A nanobody on the FimC chaperone: reading the interface variant by variant

The target was the chaperone protein FimC from Providencia: MKKLTQLIFTIPLLAANFAAHSAGLHLEQTRLIINNANPDTTFTVVNDDSFPYLIQATVTNTIEGEKSSQVEVNPPLFGLDANSKFSPQVLLKEKNKLPSDTESLFFLSTRAIPAHKRSNDRSKNNKQIITMNIIIKVIYRPSHLAVPNNQIFQKVTLSKKDAQWQFDNPTPYYVTLVKIKLNQHDYGNSLILPPLSRMPLSEAPRNITHASWQVVNDYGGLSKVLTYPVSAGNNQ
The binder was a nanobody, and its starting sequence was: DVQLVESGGGLVQPGGSLRLSCAASESFFRHNLSAWYRQGPGEQRELVAVILKSGAEFYADSVKGRFTISRDNAKNMVYLLMSNLRPEDTAVYYCNRDGQEPWGQGTQVTVSS

Co-folded model of the target and the binder:
């Protein structure tokens, strides 16, 4: 099973990490959109816990990959006091090396290390140092591309070609599909469809008579339910 | 405008101790944190220890219990006390404030029997 096709780790990791650490530390954003007109933006790290964190923030080309040379965080290392928040910048450095006609995808990894107090005893806390790593998408969108909407999302199709079911993304956008159902069964994974791409479905039924999915928008919300075959009664 | 000068490195036997010092400008100490990094041969620079303005301390797992970071605001100094040194602690050690330029020349620590 290819881990690189799981560019969707952001959603499951955020949920698991928040549950593990009592939801005191979080990001206000679930993704960032940067473009030529606004080559830098901010994200906000919120500490609702009663102790400080050390925050390491890095932009990478893949979830497990190398530090990006095109997008970076300033500052990449900062302390975050109890009951406070801070908004680092995400900066586009080398925009002329990115495609001018399609989106580019990066990942912001925010690693949070809770404070290690000067010990007045050597209590062996079983949960004393739980490092959280919150990963969200950073999308570079060329300025001539509009904010994608349902009309754009509807261009994604599901079809069978040479006995293989696949999603086709003919758009210049990264399109994240969630809540995928095939013949009333949950597919179980979300999919990130790169611009101008086709993605074969692994472990799909031989025949799909009905499917449904939703798309994650720029704000982390969900589109209307999209279907295969396309439903005429849902168009409004 | 920011000057960082690391010192206190040297050759030491396994199990030995060293104290590294970082002399910095006053503007360095107005930052939220001070940090020590190290870079071994052929390796990337890695974070070793951090002290926040609040006094909170953070350590890499590989050095917990052996290294202690401290700062002296009156002298504009940051220290790294290293004890129970191991061969894998051999590196050039750098102080820094947020992982960005500028970097000092660093100070070499060599742990060898």
């Amino acid at each position: 099973m290819k881990k690189l096709t799981q560019l969707i780790f952001t959603i499951p990791l955020l949920a698991a990490n928040f549950a593990a650490h009592s939801a005191g530390l979080h990001l206000e954003q679930t993704r960032l959109i940067i473009n030529n007109a606004n080559p830098d933006t901010t994200f906000t790290v919120v500490n609702d816990d009663s102790f400080p964190y050390l925050i390491q923030a890095t932009v990478t080309n893949t979830i497990e990959g190398e530090k990006s040379s095109q997008v970076e965080v300033n500052p990449p290392l900062f302390g975050l006091d109890a009951n406070s928040k801070f908004s680092p910048q995400v900066l586009l450095k080398e925009k002329n090396k990115l495609p001018s006609d399609t989106e580019s995808l990066f990942f912001l990894s925010t690693r949070a290390i809770p404070a290690h107090k000067r010990s007045n005893d050597r209590s062996k806390n079983n949960k004393q140092i739980i490092t959280m790593n919150i990963i969200i998408k950073v999308i570079y969108r060329p300025s001539h591309l509009a904010v994608p909407n349902n009309q754009i999302f509807q261009k994604v199709t599901l079809s069978k070609k040479d006995a293989q079911w696949q999603f086709d993304n003919p758009t210049p956008y990264y399109v994240t599909l969630v809540k995928i159902k095939l013949n009333q069964h949950d597919y179980g994974n979300s999919l990130i469809l790169p611009p101008l791409s086709r993605m074969p479905l692994s472990e799909a039924p031989r025949n799909i008579t009905h499917a449904s999915w939703q798309v994650v928008n720029d704000y982390g919300g969900l589109s209307k339910v999209l279907t295969y075959p396309v439903s005429a009664g849902n168009n409004q | 405008d920011v000057q960082l000068v690391e010192s206190g490195g040297g050759l030491v036997q396994p199990g030995g101790s060293l104290r590294l010092s970082c002399a910095a400008s006053e503007s360095f100490f107005r930052h939220n944190l001070s940090a020590w990094y190290r870079q071994g041969p052929g390796e990337q620079r890695e974070l070793v220890a951090v002290i926040l303005k609040s006094g909170a301390e953070f350590y890499a797992d590989s050095v917990k219990g052996r290294f202690t970071i401290s700062r002296d605001n009156a002298k504009n100094m940051v220290y790294l006390l290293m004890s129970n040194l191991r061969p894998e602690d051999t590196a050039v050690y750098y102080c820094n404030r947020d992982g960005q330029e500028p970097w000092g020349q660093g100070t070499q620590v060599t742990v060898s029997s």

FimC-type chaperones help pilus subunits fold and reach the assembly site. Every structure and every ranking here came from computer prediction; nothing was measured, so whether any of these designs truly binds is unknown.

The site on the target was mostly nonpolar. Its strands supplied Y53, L54, L77, F78, G79, I113 and P114, and nearby loops added P52, P75, P76 and A115. Polar and charged groups sat around this surface: N74, D81, H116, K117 and R118.

In the starting model, binder L33 lay against target L77 and F78, and framework residue L47 also met L77. Binder V50 touched L54, L52 touched G79, and F58 covered Y53, L54, I113, P114 and A115. Around them, binder N32 hydrogen-bonded to the backbone of G79, E57 formed a salt bridge with R118, and Q100 hydrogen-bonded to N74 while resting on P76.

1. The first variant was V50→K + F58→R, both in CDR2. The old valine met target L54, and the old phenylalanine covered the broad patch from Y53 to A115. The variant ranked far worse than the start, which stayed the best design so far. The model could no longer place the binder reliably, so there were no new contacts to read. A likely reason is that two positive charges were poorly suited to such a nonpolar surface.

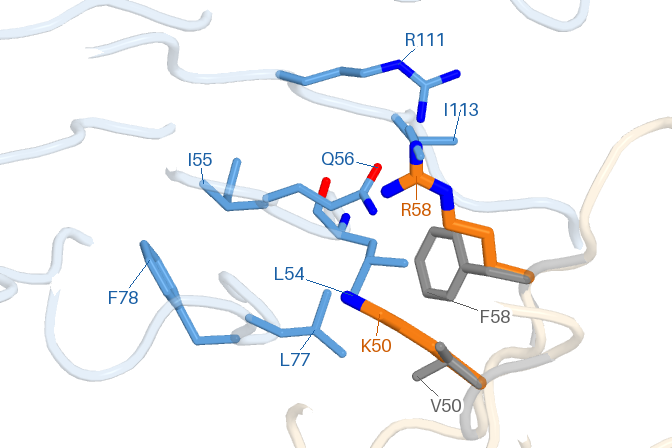
V50→K and F58→R on the binder, laid onto the earlier design's pose, with old side chains in gray, new ones in orange and target residues including L54, F78, R111 and I113 in blue. Only one of the repeated predictions is pictured each time, with dashes for its possible hydrogen bonds; the text goes by what most predictions agree on, which may be fewer bonds.

2. Next came V50→L + L52→F, again in CDR2, where V50 touched target L54 and L52 touched G79. This pair also ranked far worse, and the start was kept. Once more no dependable placement emerged. Both new side chains were nonpolar, so polarity does not account for the result; the added bulk may have been hard to fit, but the pair cannot show which substitution mattered.

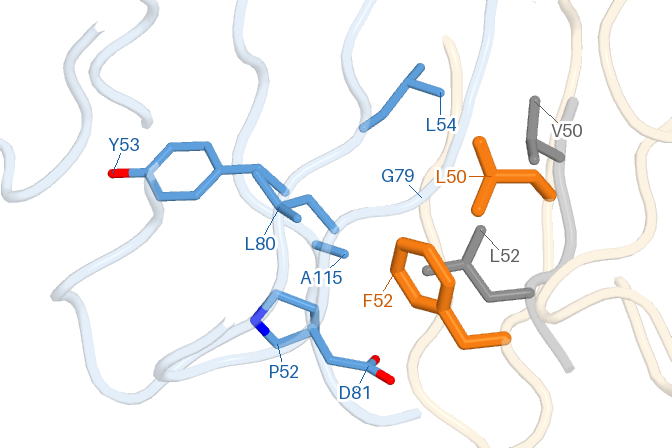
V50→L and L52→F on the binder, near target residues P52, Y53, L54, G79 and A115.

3. The third variant moved to CDR3 with D98→N + Q100→N. D98 had only hovered near target P75, P76 and L77, while Q100 held N74 and rested on P76. The ranking was about the same, so the start remained in place. N98 now lay on P75 and shared a backbone-to-backbone hydrogen bond with L77. N100 kept the bond to N74 but lost P76, and L47 gained Q56. Gains and losses may simply have offset each other.

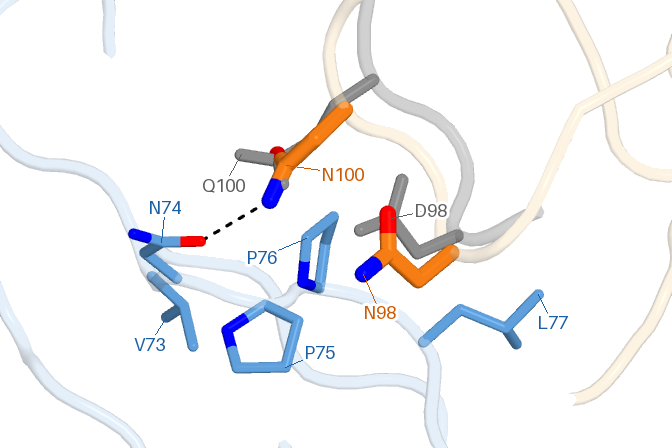
D98→N and Q100→N on the binder, near target residues N74, P75, P76 and L77.

4. E57→L + D98→Y followed. E57 paired with target R118 through a salt bridge, and D98 was the same loosely placed residue as before. The result was again about level with the start, which was not replaced. L57 still lay on R118 but without the charge pairing, while Y98 reached P75 and F78 and formed a backbone-to-backbone bond with L77. The tyrosine's aromatic contacts may have made up for the lost salt bridge.

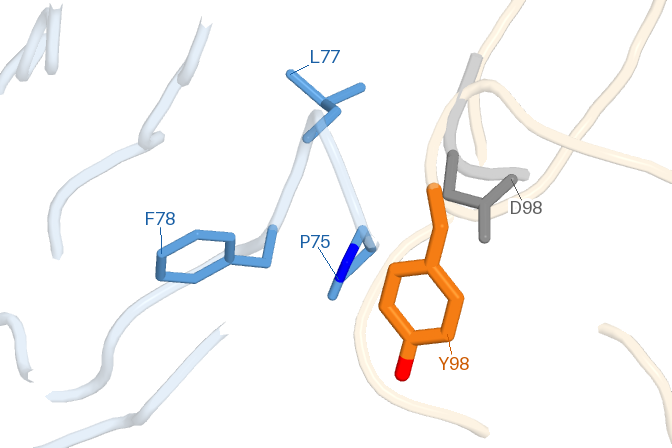
D98→Y on the binder, near target residues P75, L77 and F78.

5. In L52→H + F58→Y, the old leucine touched target G79 and the old phenylalanine covered Y53, L54, I113, P114 and A115. The variant ranked far worse, leaving the start as the best design so far. The predicted interface fell apart, so no contacts could be trusted. Both substitutions added polarity to a nonpolar area, which may have hurt, though the pair does not separate their effects.

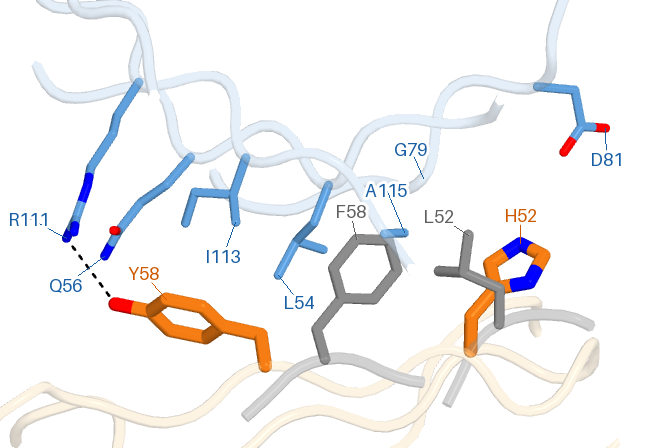
L52→H and F58→Y on the binder, near target residues L54, G79, D81, I113 and A115.

6. V50→L + L52→I changed the neighbors that met target L54 and G79. It ranked worse, and the start was retained. L50 touched L54 and L77, I52 touched P52 and G79, and S54 picked up a hydrogen bond to D81, while L47 lost L77. On balance the contacts looked no poorer, so they do not explain the drop.

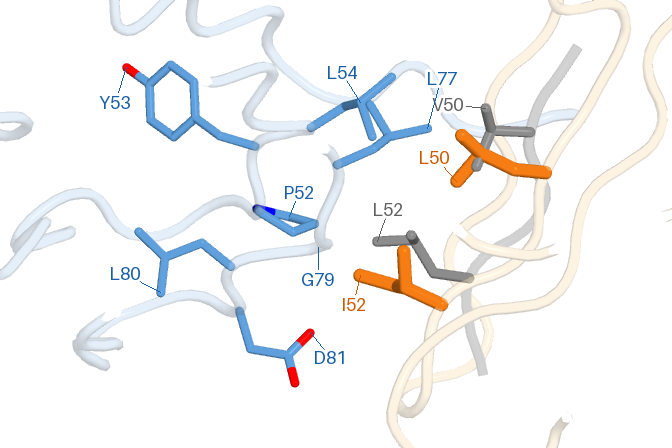
V50→L and L52→I on the binder, near target residues P52, L54, L77, G79 and D81.

7. The seventh variant was F58→M + D98→E, which altered the broad CDR2 contact and the loosely placed CDR3 acid. It ranked worse than the start, which stayed. M58 kept target L54, I113 and A115 but lost Y53 and P114; E98 lay on P75, and A56 gained A115 and H116. Methionine has no aromatic ring, which may have cost something at 58.

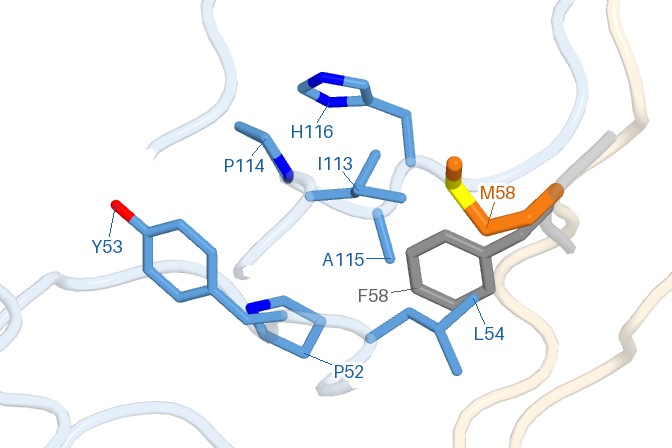
F58→M on the binder, near target residues Y53, L54, I113, P114 and A115.

8. Then came F58→Y + Q100→L. F58 still covered its wide target patch, and Q100 still held N74 and rested on P76. This variant ranked better and became the best design so far, carrying both substitutions forward. Y58 touched only L54 and I113, but L100 lay on P75 and P76, A56 met A115 and H116, and E57 gained a backbone-to-backbone bond with H116. A nonpolar leucine plausibly suited the two prolines, though the gain belongs to the pair.

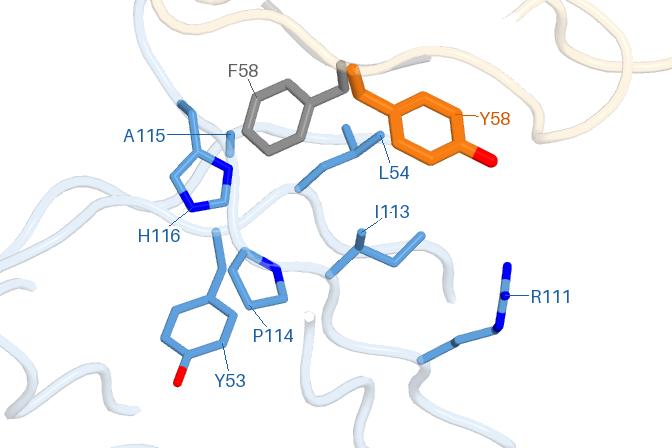
F58→Y on the binder, near target residues Y53, L54, I113, P114 and A115.

9. F28→I + D98→N was built on that design. F28 had no steady contact with the target; D98 now lay on P75 and shared a backbone-to-backbone bond with L77. The variant ranked better, so both substitutions were kept. N98 gave up P75 but retained the backbone pairing, and its side chain added a hydrogen bond to the backbone of L77. That extra bond may have helped, although the share due to I28, still without a steady contact, is unknown.

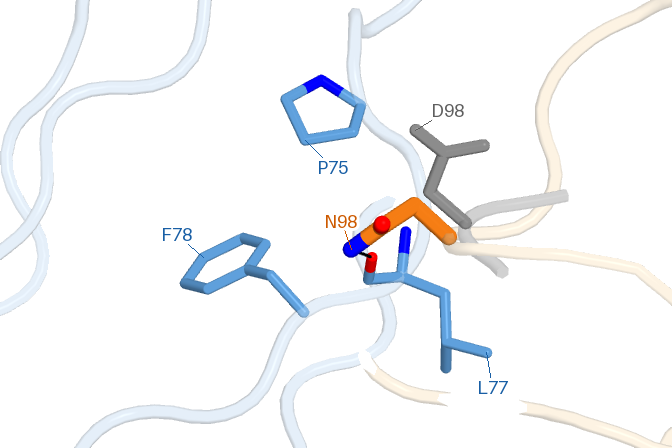
D98→N on the binder, near target residues P75, L77 and F78.

10. A35→L + S54→A came next. A35 sat near target L77 without a firm contact, and S54 was similarly close to D81 and K117. The variant ranked worse and was set aside. L35 gained nothing firm, A54 made a hydrogen bond to K117 through its own backbone, and both L33 and L47 lost L77. The bulkier leucine at 35 may have disturbed that packing.

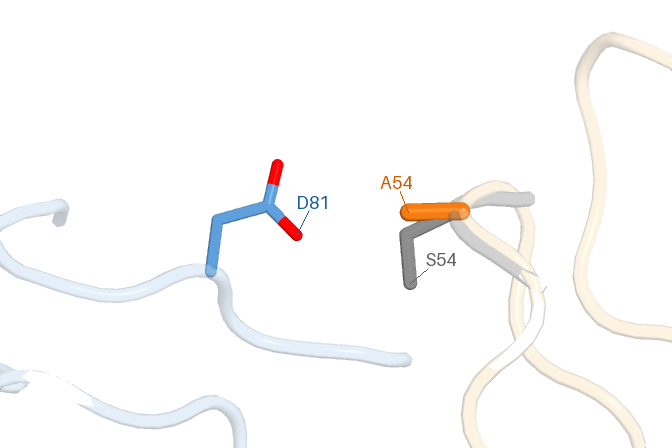
S54→A on the binder, near target residue D81.

11. Y58→F + G99→L restored the original residue at 58 and enlarged its CDR3 partner. Y58 had touched target L54 and I113; G99 had been near P76 and L77. This ranked worse, so Y58 and G99 stayed. F58 regained its wide patch, L99 lay on P76 and L77, and N32 bonded to the backbone of G79. However, A56 lost A115 and H116, and I69 lost a bond from its backbone to R118. Those losses may have outweighed the added nonpolar contact.

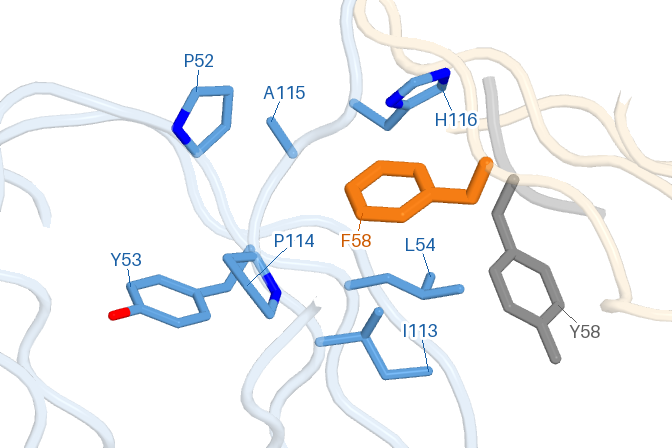
Y58→F on the binder, near target residues Y53, L54, I113, P114 and A115.

12. N98→D + L100→Q returned two CDR3 positions to their starting residues. N98 had bonded to target L77 through both backbone and side chain, and L100 had rested on P75. The variant ranked worse, and the best design so far was unchanged. D98 kept the backbone bond and touched P75, Q100 bonded to N74 and touched N74, P75 and P76, and N32 gained G79. Losing the side-chain bond from N98 may have mattered more than these gains.

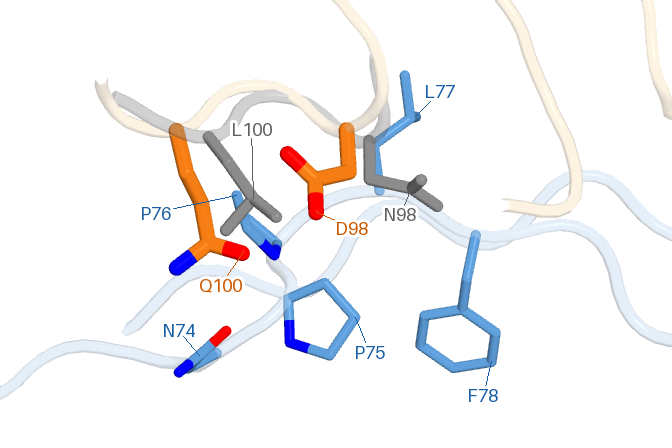
N98→D and L100→Q on the binder, near target residues N74, P75, P76 and L77.

13. L33→K + Y59→K put lysine at two positions. L33 lay on target L77 and F78, and Y59 came close to R118. The variant ranked far worse and was not carried forward. The binder had no trustworthy placement left. One new charge faced nonpolar residues and the other sat near an arginine of like charge, so an electrostatic penalty is plausible.

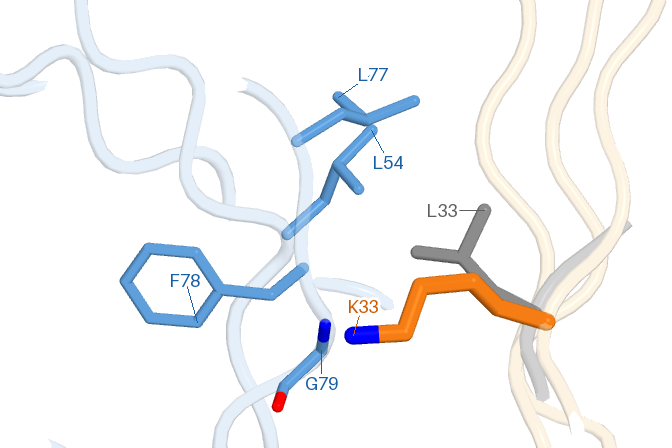
L33→K on the binder, laid onto the earlier design's pose, near target residues L54, L77, F78 and G79.

14. N98→Y + L100→Y placed two tyrosines in CDR3, replacing the residues that bonded to target L77 and rested on P75. It ranked worse, so N98 and L100 remained. Y98 lay on P75 and kept the backbone bond to L77, Y100 covered P75 and P76, and N32 gained G79. More contact with the prolines apparently did not repay the lost asparagine side-chain bond.

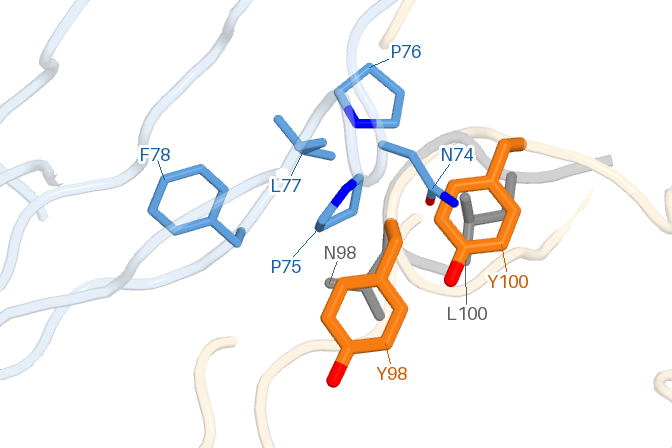
N98→Y and L100→Y on the binder, near target residues N74, P75, P76 and L77.

15. L52→I + Y58→K returned to CDR2, where L52 now touched target G79 and A115, and Y58 touched L54 and I113. The variant ranked worse and was dropped. I52 met P52 and G79, S54 bonded to D81, and A56 reached P52. K58 still lay on L54 and I113, but a charged side chain was probably a poorer match for them than tyrosine.

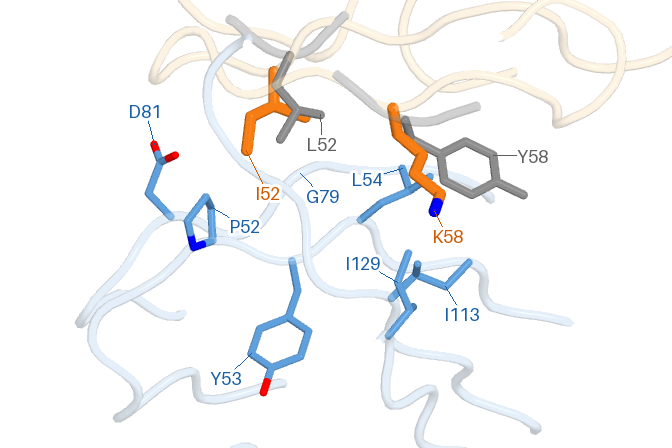
L52→I and Y58→K on the binder, near target residues P52, L54, G79, D81 and I113.

16. F29→L + L52→F paired a CDR1 residue lacking any steady target contact with the leucine that touched G79 and A115. The variant ranked better, becoming the best design so far with both substitutions kept. F52 spread over P52, Y53, L54, G79 and A115; N32 met F78 and bonded to the backbone of G79; S54 bonded to D81. A56 lost A115 and H116. The larger aromatic side chain probably helped by covering more nonpolar surface, though L29 was not tested apart from it.

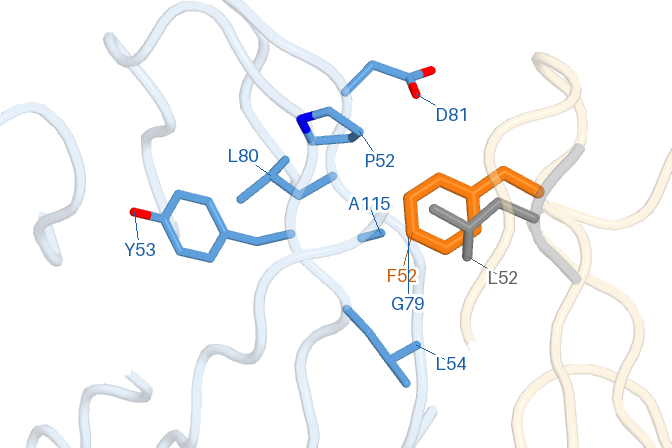
L52→F on the binder, near target residues P52, Y53, L54, G79 and A115.

17. The last variant was L33→I + F52→G. L33 lay on target L77 and F78, and F52 covered the patch just described. It ranked far worse, and the previous design stood. No reliable placement survived. Glycine has no side chain to cover that nonpolar patch, which probably contributed, but the effect of I33 cannot be separated.

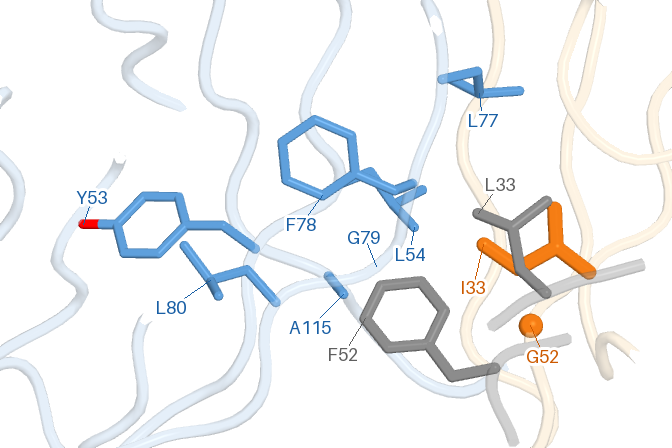
L33→I and F52→G on the binder, near target residues L54, L77, F78, G79 and A115.

The overall best was therefore the sixteenth variant, which ranked far better than the start and had a confident predicted interface. It carried F28→I, F29→L, L52→F, F58→Y, D98→N and Q100→L: DVQLVESGGGLVQPGGSLRLSCAASESILRHNLSAWYRQGPGEQRELVAVIFKSGAEYYADSVKGRFTISRDNAKNMVYLLMSNLRPEDTAVYYCNRNGLEPWGQGTQVTVSS

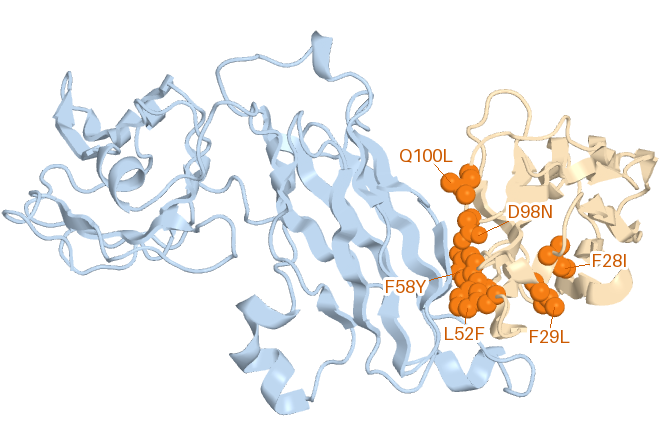
The whole final complex, with the target in pale blue, the binder in pale orange and the side chains that differ from the start as orange spheres.

What does this target want from a binder? The predictions favor a nonpolar core in which binder L33 and L47 meet target L77, V50 meets L54, and position 52 covers the surface from P52 to A115. Phenylalanine at 52 was in the final design, yet it had failed alongside V50→L in the starting background, so its benefit may depend on its neighbors. Isoleucine, histidine and glycine at 52 all appeared in losing pairs.

At 58, the predictions favor an aromatic residue, with tyrosine in the final design; methionine, lysine and arginine all came in pairs that ranked lower. In CDR3, they favor asparagine at 98, able to bond to the backbone of L77, and leucine at 100 against P75 and P76. Around the edge, N32 can bond to the backbone of G79, S54 to D81, and E57 to R118. That last salt bridge may be replaceable, since losing it alongside D98→Y left the ranking about level.

The clearest thing to avoid is positive charge in or beside the nonpolar core: every variant that added lysine or arginine there ranked worse, often far worse. Because substitutions always came in pairs, each of these lessons is a lead for single-substitution tests and, eventually, for measurement.